# Side-chain swaps in a nanobody against a winged helix protein

The binder covered a surface where helices meet the strands of its target, a winged helix DNA-binding protein from an Actinomycetes bacterium. Exposed hydrophobic side chains lay there among acidic residues and several arginines. All structures and binding effects described here were computed, and none was measured.

Target sequence: MTHVLTTMGQVLVLVALKPDSRVRDIAAQVDVTDRTVLLVLSQLVEAGLITVRRRGRRNHYLVSPKGEVVIGQHAVALADIVALFEKSSRPTSPS

Starting nanobody (VHH), the first lead: QVQLVESGGGSVQPGESLRLSCQASGRSFIPFSMAWYRQAPGKQRELVARITQSGVANYGDSAWGRFTISRDNTRNTVYLQMTSLNVEDTAVYYCNGLFVDMDDEYIFGEYWGRGTQVTVSS

Predicted structure:
């Protein structure tokens, strides 16, 4: 399977789509270890792209409202990218 | 739960150095990031320095060039080496950490120490 998005990109989109995701469920969906997901989440927090708060017995991820994906001079709001995935009707994990 | 205990504060003269320590203790936690903040009387708490689990450091404006944050992962300890201290550095210094609970589905928690006083006076 060829992954067009990096692991960081996949985790970012997944927590944007489901803010109460468990780390182990994220890890299963991206086909990496729990440790890898934790490392990626720390990098996303440091970059200011997400914040994490405890909400009862779950983490709650908040994606920055100013988040953008930038490639050279091209920028796309992260919200627009998330919206494309929200329109997906696939019944199973992509990977 | 994680507990953060600061040490190394005290009174010094301008130009002197201090090293602050913060030791994290608890069961089944991974430190995600750790930081030093300070609060002088009548002022807002401000970031002094932050260090990631991988050792990447970032500094607030007041600390740049004079302070160094480091960590010892085997002892779950973070340090703040302060040099060229001046009166404006007088404050309570607080340890802060974002930790993940390995036993509770990797739930994140933010923790604060009680603070250690640093006083710089001639």
């Amino acid at each position: 399977m060829t992954h067009v998005l990096t692991t960081m990109g996949q985790v970012l989109v997944l927590v944007a789509l489901k803010p109460d995701s468990r780390v182990r469920d994220i890890a299963a969906q991206v086909d990496v270890t729990d440790r890898t997901v934790l490392l990626v989440l720390s990098q996303l927090v440091e970059a200011g792209l997400i914040t994490v708060r405890r909400r009862g017995r779950r983490n709650h991820y908040l994606v920055s409202p100013k988040g953008e994906v930038v490639i050279g001079q091209h920028a796309v709001a992260l919200a627009d990218i998330v919206a494309l995935f929200e329109k997906s009707s696939r019944p199973t994990s992509p990977s | 739960q994680v507990q953060l205990v600061e040490s190394g504060g005290g009174s010094v003269q301008p130009g002197e150095s201090l090293r602050l320590s913060c030791q994290a203790s608890g069961r089944s936690f991974i430190p995600f990031s750790m930081a030093w903040y300070r609060q002088a009387p009548g002022k807002q708490r401000e970031l002094v320095a932050r260090i990631t689990q991988s050792g990447v450091a970032n500094y607030g404006d007041s600390a740049w060039g004079r302070f160094t944050i480091s960590r010892d992962n085997t002892r779950n300890t973070v340090y703040l080496q302060m040099t060229s201290l001046n009166v404006e550095d007088t404050a309570v210094y607080y340890c802060n950490g974002l930790f993940v609970d390995m036993d509770d589905e990797y739930i994140f928690g933010e923790y604060w120490g009680r603070g250690t006083q640093v006083t710089v006076s001639s």

Residues are numbered sequentially along each chain, without an antibody numbering scheme.

## Asp104 to Glu

Asp104, in the binder's CDR3, formed a salt bridge with target Arg57. With Glu in its place, predicted binding was unchanged. The longer side chain paired with target Arg54 instead, apparently trading one salt bridge for a comparable one. The swap was not kept.

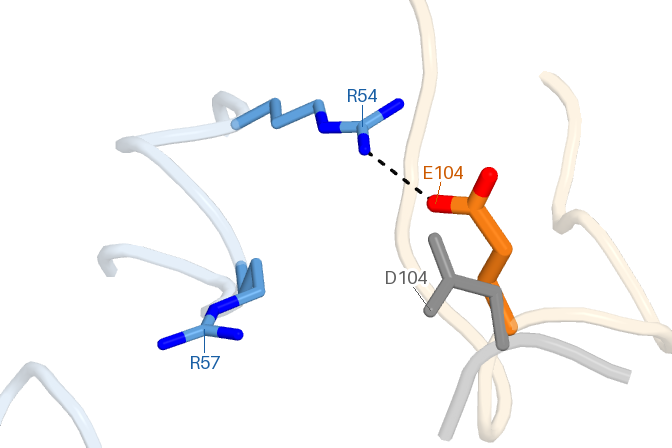
Asp104 to Glu beside target Arg54 and Arg57, with the old side chain gray, the new one orange and target residues blue. Each close-up shows one of several predicted models, with close polar atoms joined by dashes; only those that persist from model to model count as bonds in the text.

## Val100 to Leu

Val100 in CDR3 rested against Leu38 on a target helix. The swap to Leu reduced predicted binding and was dropped. The mutant could not be placed reliably on the target, so its contacts were unknown, but the longer side chain may have crowded a close fit.

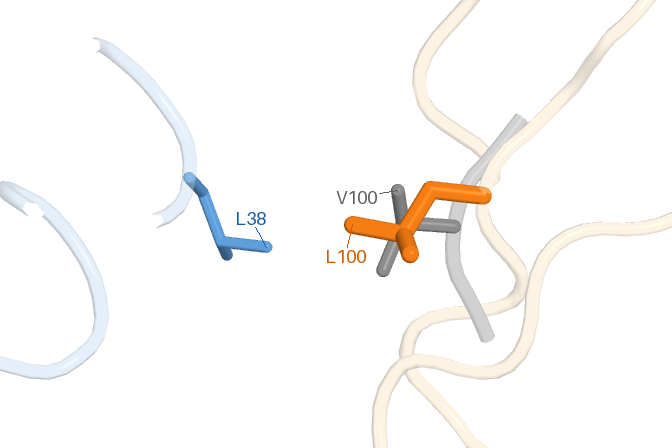
Val100 to Leu near target Leu38.

## Phe108 to Tyr

Phe108 in CDR3 lay against target strand residues Val52 and Asn59, and made a backbone hydrogen bond with Asn59. Tyr at this position scored below the current lead in the predictions. No dependable complex emerged, possibly because the added hydroxyl was hard to accommodate against a largely nonpolar surface.

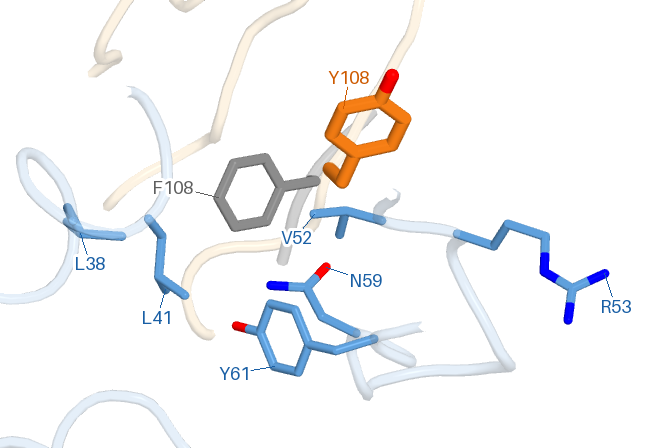
Phe108 to Tyr among target Leu38, Leu41, Val52 and Asn59.

## Tyr106 to Asn and Phe108 to Leu

This mutant replaced two CDR3 aromatics, Tyr106 with Asn and Phe108 with Leu. Tyr106 had contacted target Val23, Asp34 and Leu38 and hydrogen-bonded to Asp34. Like Phe108, it also made a backbone hydrogen bond with Asn59.

Predicted affinity decreased, and the pair was discarded. The binding geometry became uncertain. Losing two rings probably removed much of the packing surface, although the effects of the two swaps could not be separated.

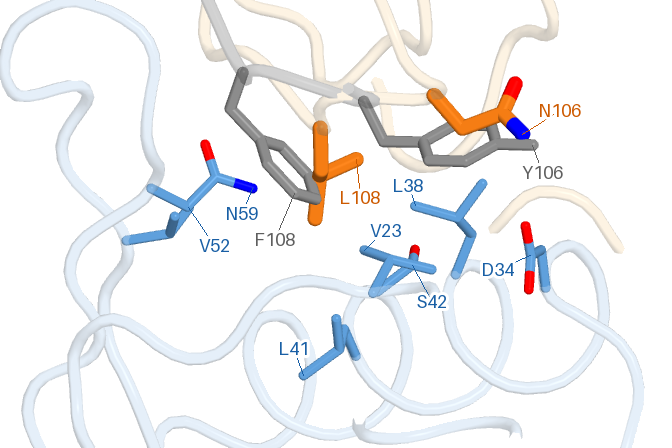
Tyr106 to Asn and Phe108 to Leu, with target Val23, Asp34, Leu38, Val52 and Asn59.

## Phe32 to Val

Phe32 in CDR1 covered target Leu38, Leu41 and Ser42. Replacing it with Val produced a predicted gain, and this mutant became the current lead.

Val32 touched only Ser42, while binder Met102 now reached Leu38 and binder Phe108 lay against Leu41. The contacts from binder Glu105 to target Arg22 and from binder Ile107 to target Arg57 were lost. The smaller side chain may have let CDR3 settle onto the leucines that the ring had covered.

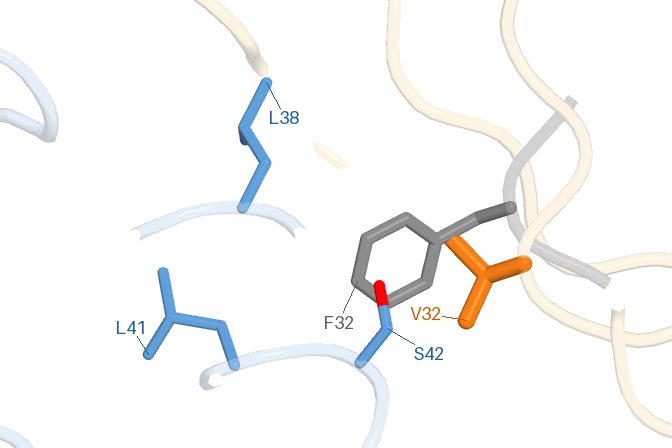
Phe32 to Val against target Leu38, Leu41 and Ser42.

## Phe108 to Met

In the current lead, Phe108 contacted target Leu41 and Val52 and retained its backbone bond to Asn59. The swap to Met caused a large predicted loss and left the binder without a well-defined position. Met is also hydrophobic, which suggested that the site depended on the flat, rigid shape of a ring as well.

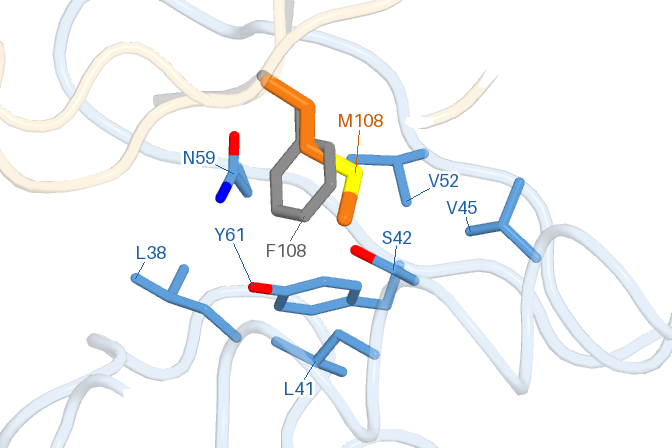
Phe108 to Met near target Leu41, Val52 and Asn59.

## Ser33 to Asn and Phe108 to Met

Ser33 in CDR1, which only grazed target Glu46, became Asn, while Met again replaced the Phe108 ring beside target Leu41 and Val52. In the predictions this mutant scored far below the current lead, and its placement was unreliable. Met108 alone had behaved similarly, so Asn33 provided no evident rescue.

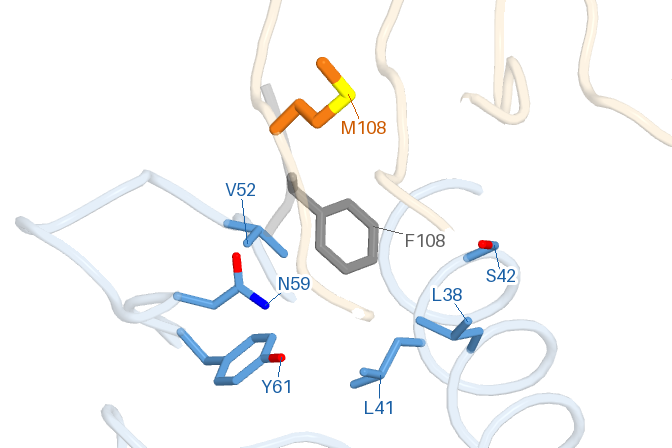
Phe108 to Met near target Leu41, Val52 and Asn59, with the mutant laid onto the earlier design's pose.

## Asp104 to Glu in the Val32 background

Asp104 no longer had a persistent target partner when it was again swapped for Glu. The change was predicted to be tolerated, with no advantage, and Asp was retained. Glu104 also lacked a lasting contact, consistent with a peripheral position.

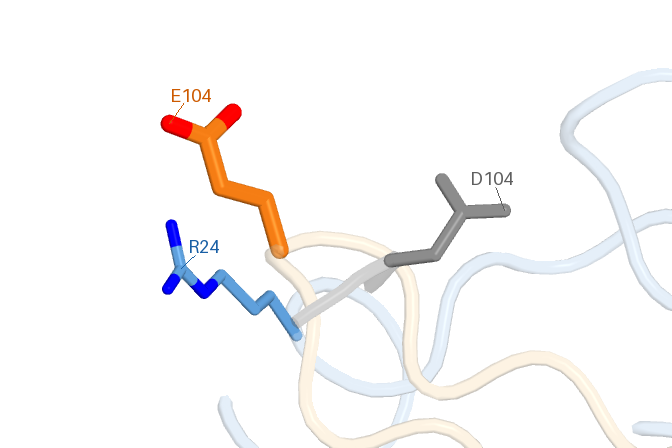
Asp104 to Glu near target Arg24, with the old binder laid onto the new pose.

## Pro31 to Thr

Pro31 in CDR1 made no consistent contact with the target. With Thr there, predicted affinity increased, and the mutant took over as the current lead. Thr31 made no consistent contact either, but the salt bridge between binder Glu105 and target Arg22 returned. Removing proline's backbone constraint may have let the loops adjust, though the contacts did not establish a cause.

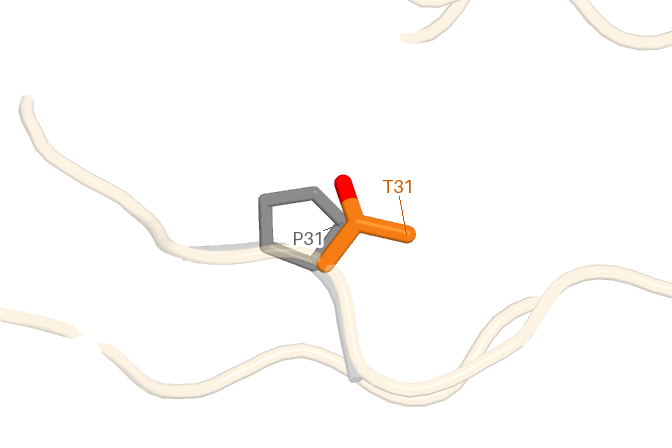
Pro31 to Thr, with no target residue close enough to be drawn.

## Ile107 to Leu

Ile107 in CDR3 lay along Arg54 and Arg58 in the target's strands. Its isomer Leu left predicted binding essentially unchanged and was not adopted. Leu107 touched both arginines and also Arg57 in the intervening loop. Either aliphatic shape seemed able to rest on the hydrocarbon portions of these long side chains.

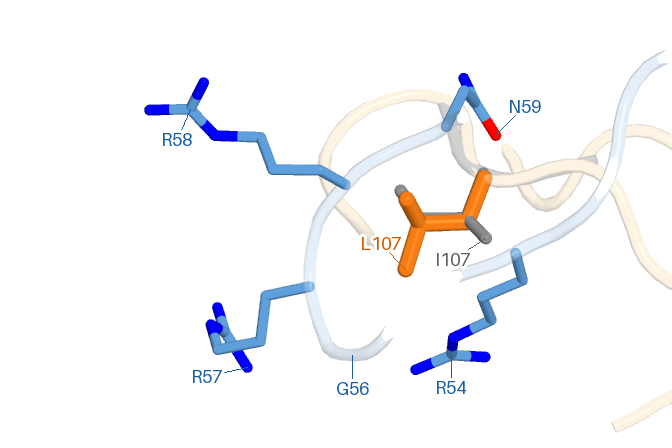
Ile107 to Leu beside target Arg54, Arg57 and Arg58.

## Leu98 to Ile and Phe108 to Lys

Two CDR3 residues changed together: Leu98, in marginal contact with target Val45, became Ile, and Phe108, against target Leu41 and Val52, became Lys. The combination was predicted to be severely damaging, and no trustworthy complex was obtained. A charge in place of the ring was the likelier cause, but Ile98 was not tested alone.

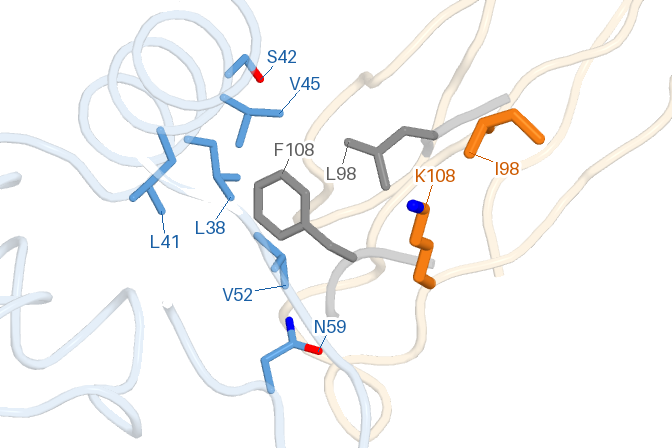
Leu98 to Ile and Phe108 to Lys, with target Leu41, Val45 and Val52.

## Thr52 to Tyr and Glu105 to Leu

Thr52 in CDR2, which contacted target Glu46, became Tyr. In CDR3, Leu replaced Glu105, the salt-bridge partner of target Arg22. Predicted binding was greatly improved, and both swaps entered the current lead.

Tyr52 still lay against Glu46, now joined by binder Val56 and a hydrogen bond from binder Ser54. Binder Val32 also reached target Val45. Leu105 gave up the salt bridge and only brushed target Arg57 and Asn59. Broader coverage of the helix around Glu46 plausibly explained the gain, but neither swap could be credited individually.

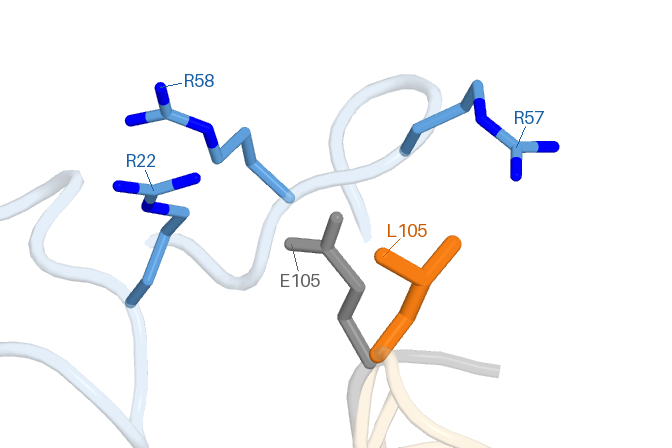
Glu105 to Leu near target Arg22, Arg57 and Arg58.

## Phe108 to Ser

Phe108, now in contact with target Leu41, Val52 and Asn59, was swapped for Ser. Predicted affinity fell sharply, and the binder's orientation could not be resolved. A small polar side chain presumably left the hydrophobic patch unfilled.

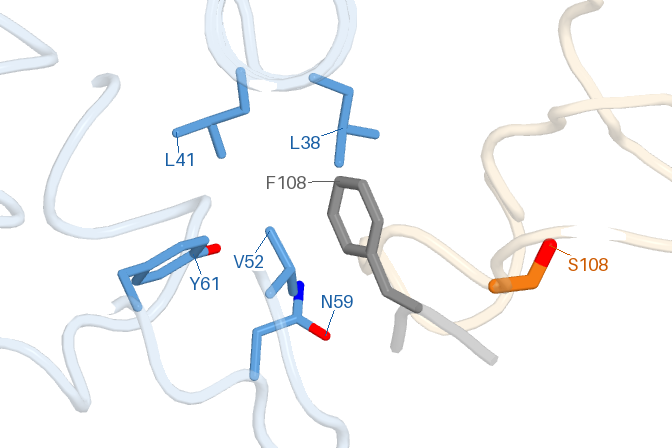
Phe108 to Ser near target Leu41, Val52 and Asn59.

## Phe108 to Trp

Trp was next placed at position 108, where Phe faced the same three target residues. The result was a predicted loss, so Phe stayed. Trp108 preserved those contacts and the backbone bond to Asn59. It also reached target Val45, while binder Val32 lost its own contact there. The larger ring system appeared to fit the site at a neighbor's expense.

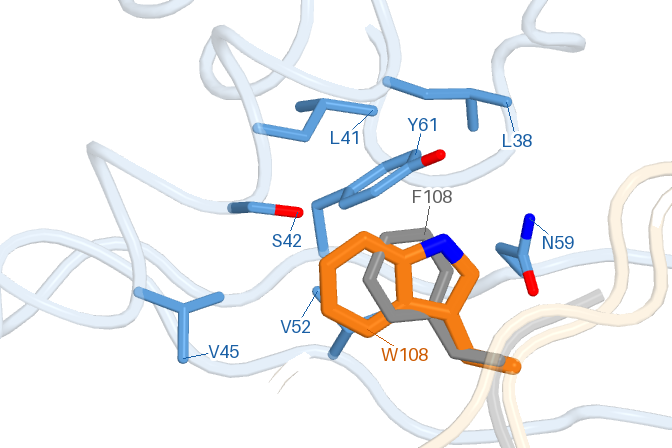
Phe108 to Trp among target Leu41, Val45, Val52 and Asn59.

## Ile107 to Phe

Ile107, still alongside target Arg54 and Arg58, was exchanged for Phe. Predicted binding was reduced, and the current lead stood. Phe107 added a contact with target Arg57, but binder Val56 no longer touched target Glu46. The bulkier ring may have shifted the binder enough to loosen its CDR2 side.

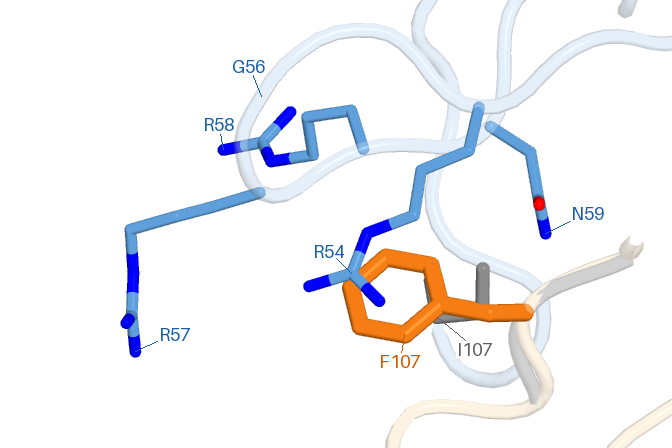
Ile107 to Phe beside target Arg54, Arg57 and Arg58.

## Ile107 to Gln

Gln replaced Ile107 against the same two target arginines. This mutant scored below the current lead in predicted affinity and was set aside. Gln107 contacted target Arg54 and Arg57 and hydrogen-bonded to Arg54 and the Gly56 backbone, but lost Arg58. Those bonds, competing with water, probably did not repay the loss of aliphatic packing.

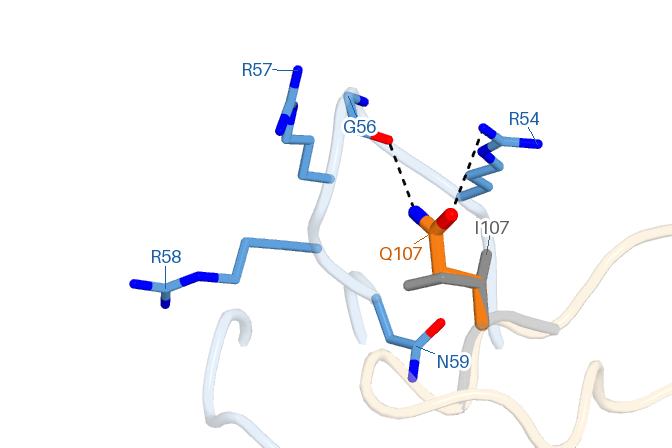
Ile107 to Gln beside target Arg54, Gly56, Arg57 and Arg58.

## The resulting design

The best design carried Pro31 to Thr, Phe32 to Val, Thr52 to Tyr and Glu105 to Leu. Its predicted binding was far better than that of the starting nanobody, and its interface was modelled with confidence.

Final sequence: QVQLVESGGGSVQPGESLRLSCQASGRSFITVSMAWYRQAPGKQRELVARIYQSGVANYGDSAWGRFTISRDNTRNTVYLQMTSLNVEDTAVYYCNGLFVDMDDLYIFGEYWGRGTQVTVSS

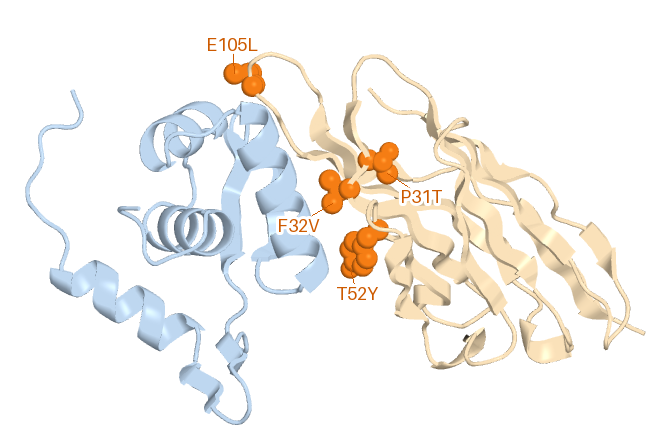
The final complex, with the target pale blue, the binder pale orange and side chains that differ from the start shown as orange spheres.

## What the target favored

The predictions favored Phe at binder position 108, against target Leu41, Val52 and Asn59. Every mutant that replaced it lost predicted affinity, including those with Tyr or Trp. Nearby, binder Tyr106 spanned target Val23, Asp34 and Leu38 and hydrogen-bonded to Asp34, although its role was never tested alone. Both residues made backbone bonds with Asn59. Between them, position 107 favored a medium aliphatic side chain, Ile or Leu, against the target's arginines.

On the helical face, the predictions favored compact hydrophobic residues, with Val over Phe at binder position 32 and Val over Leu at 100. Binder Ile30, Val100 and Met102 shared target Leu38, while Tyr52, Ser54 and Val56 surrounded target Glu46 with packing and a hydrogen bond. Thr was preferred to Pro at binder position 31, and the best design did without the original salt bridges from positions 104 and 105.

The predictions argued against replacing Phe108, adding bulk at 32 or 100, and placing Phe or Gln at 107, even where a swap made additional contacts.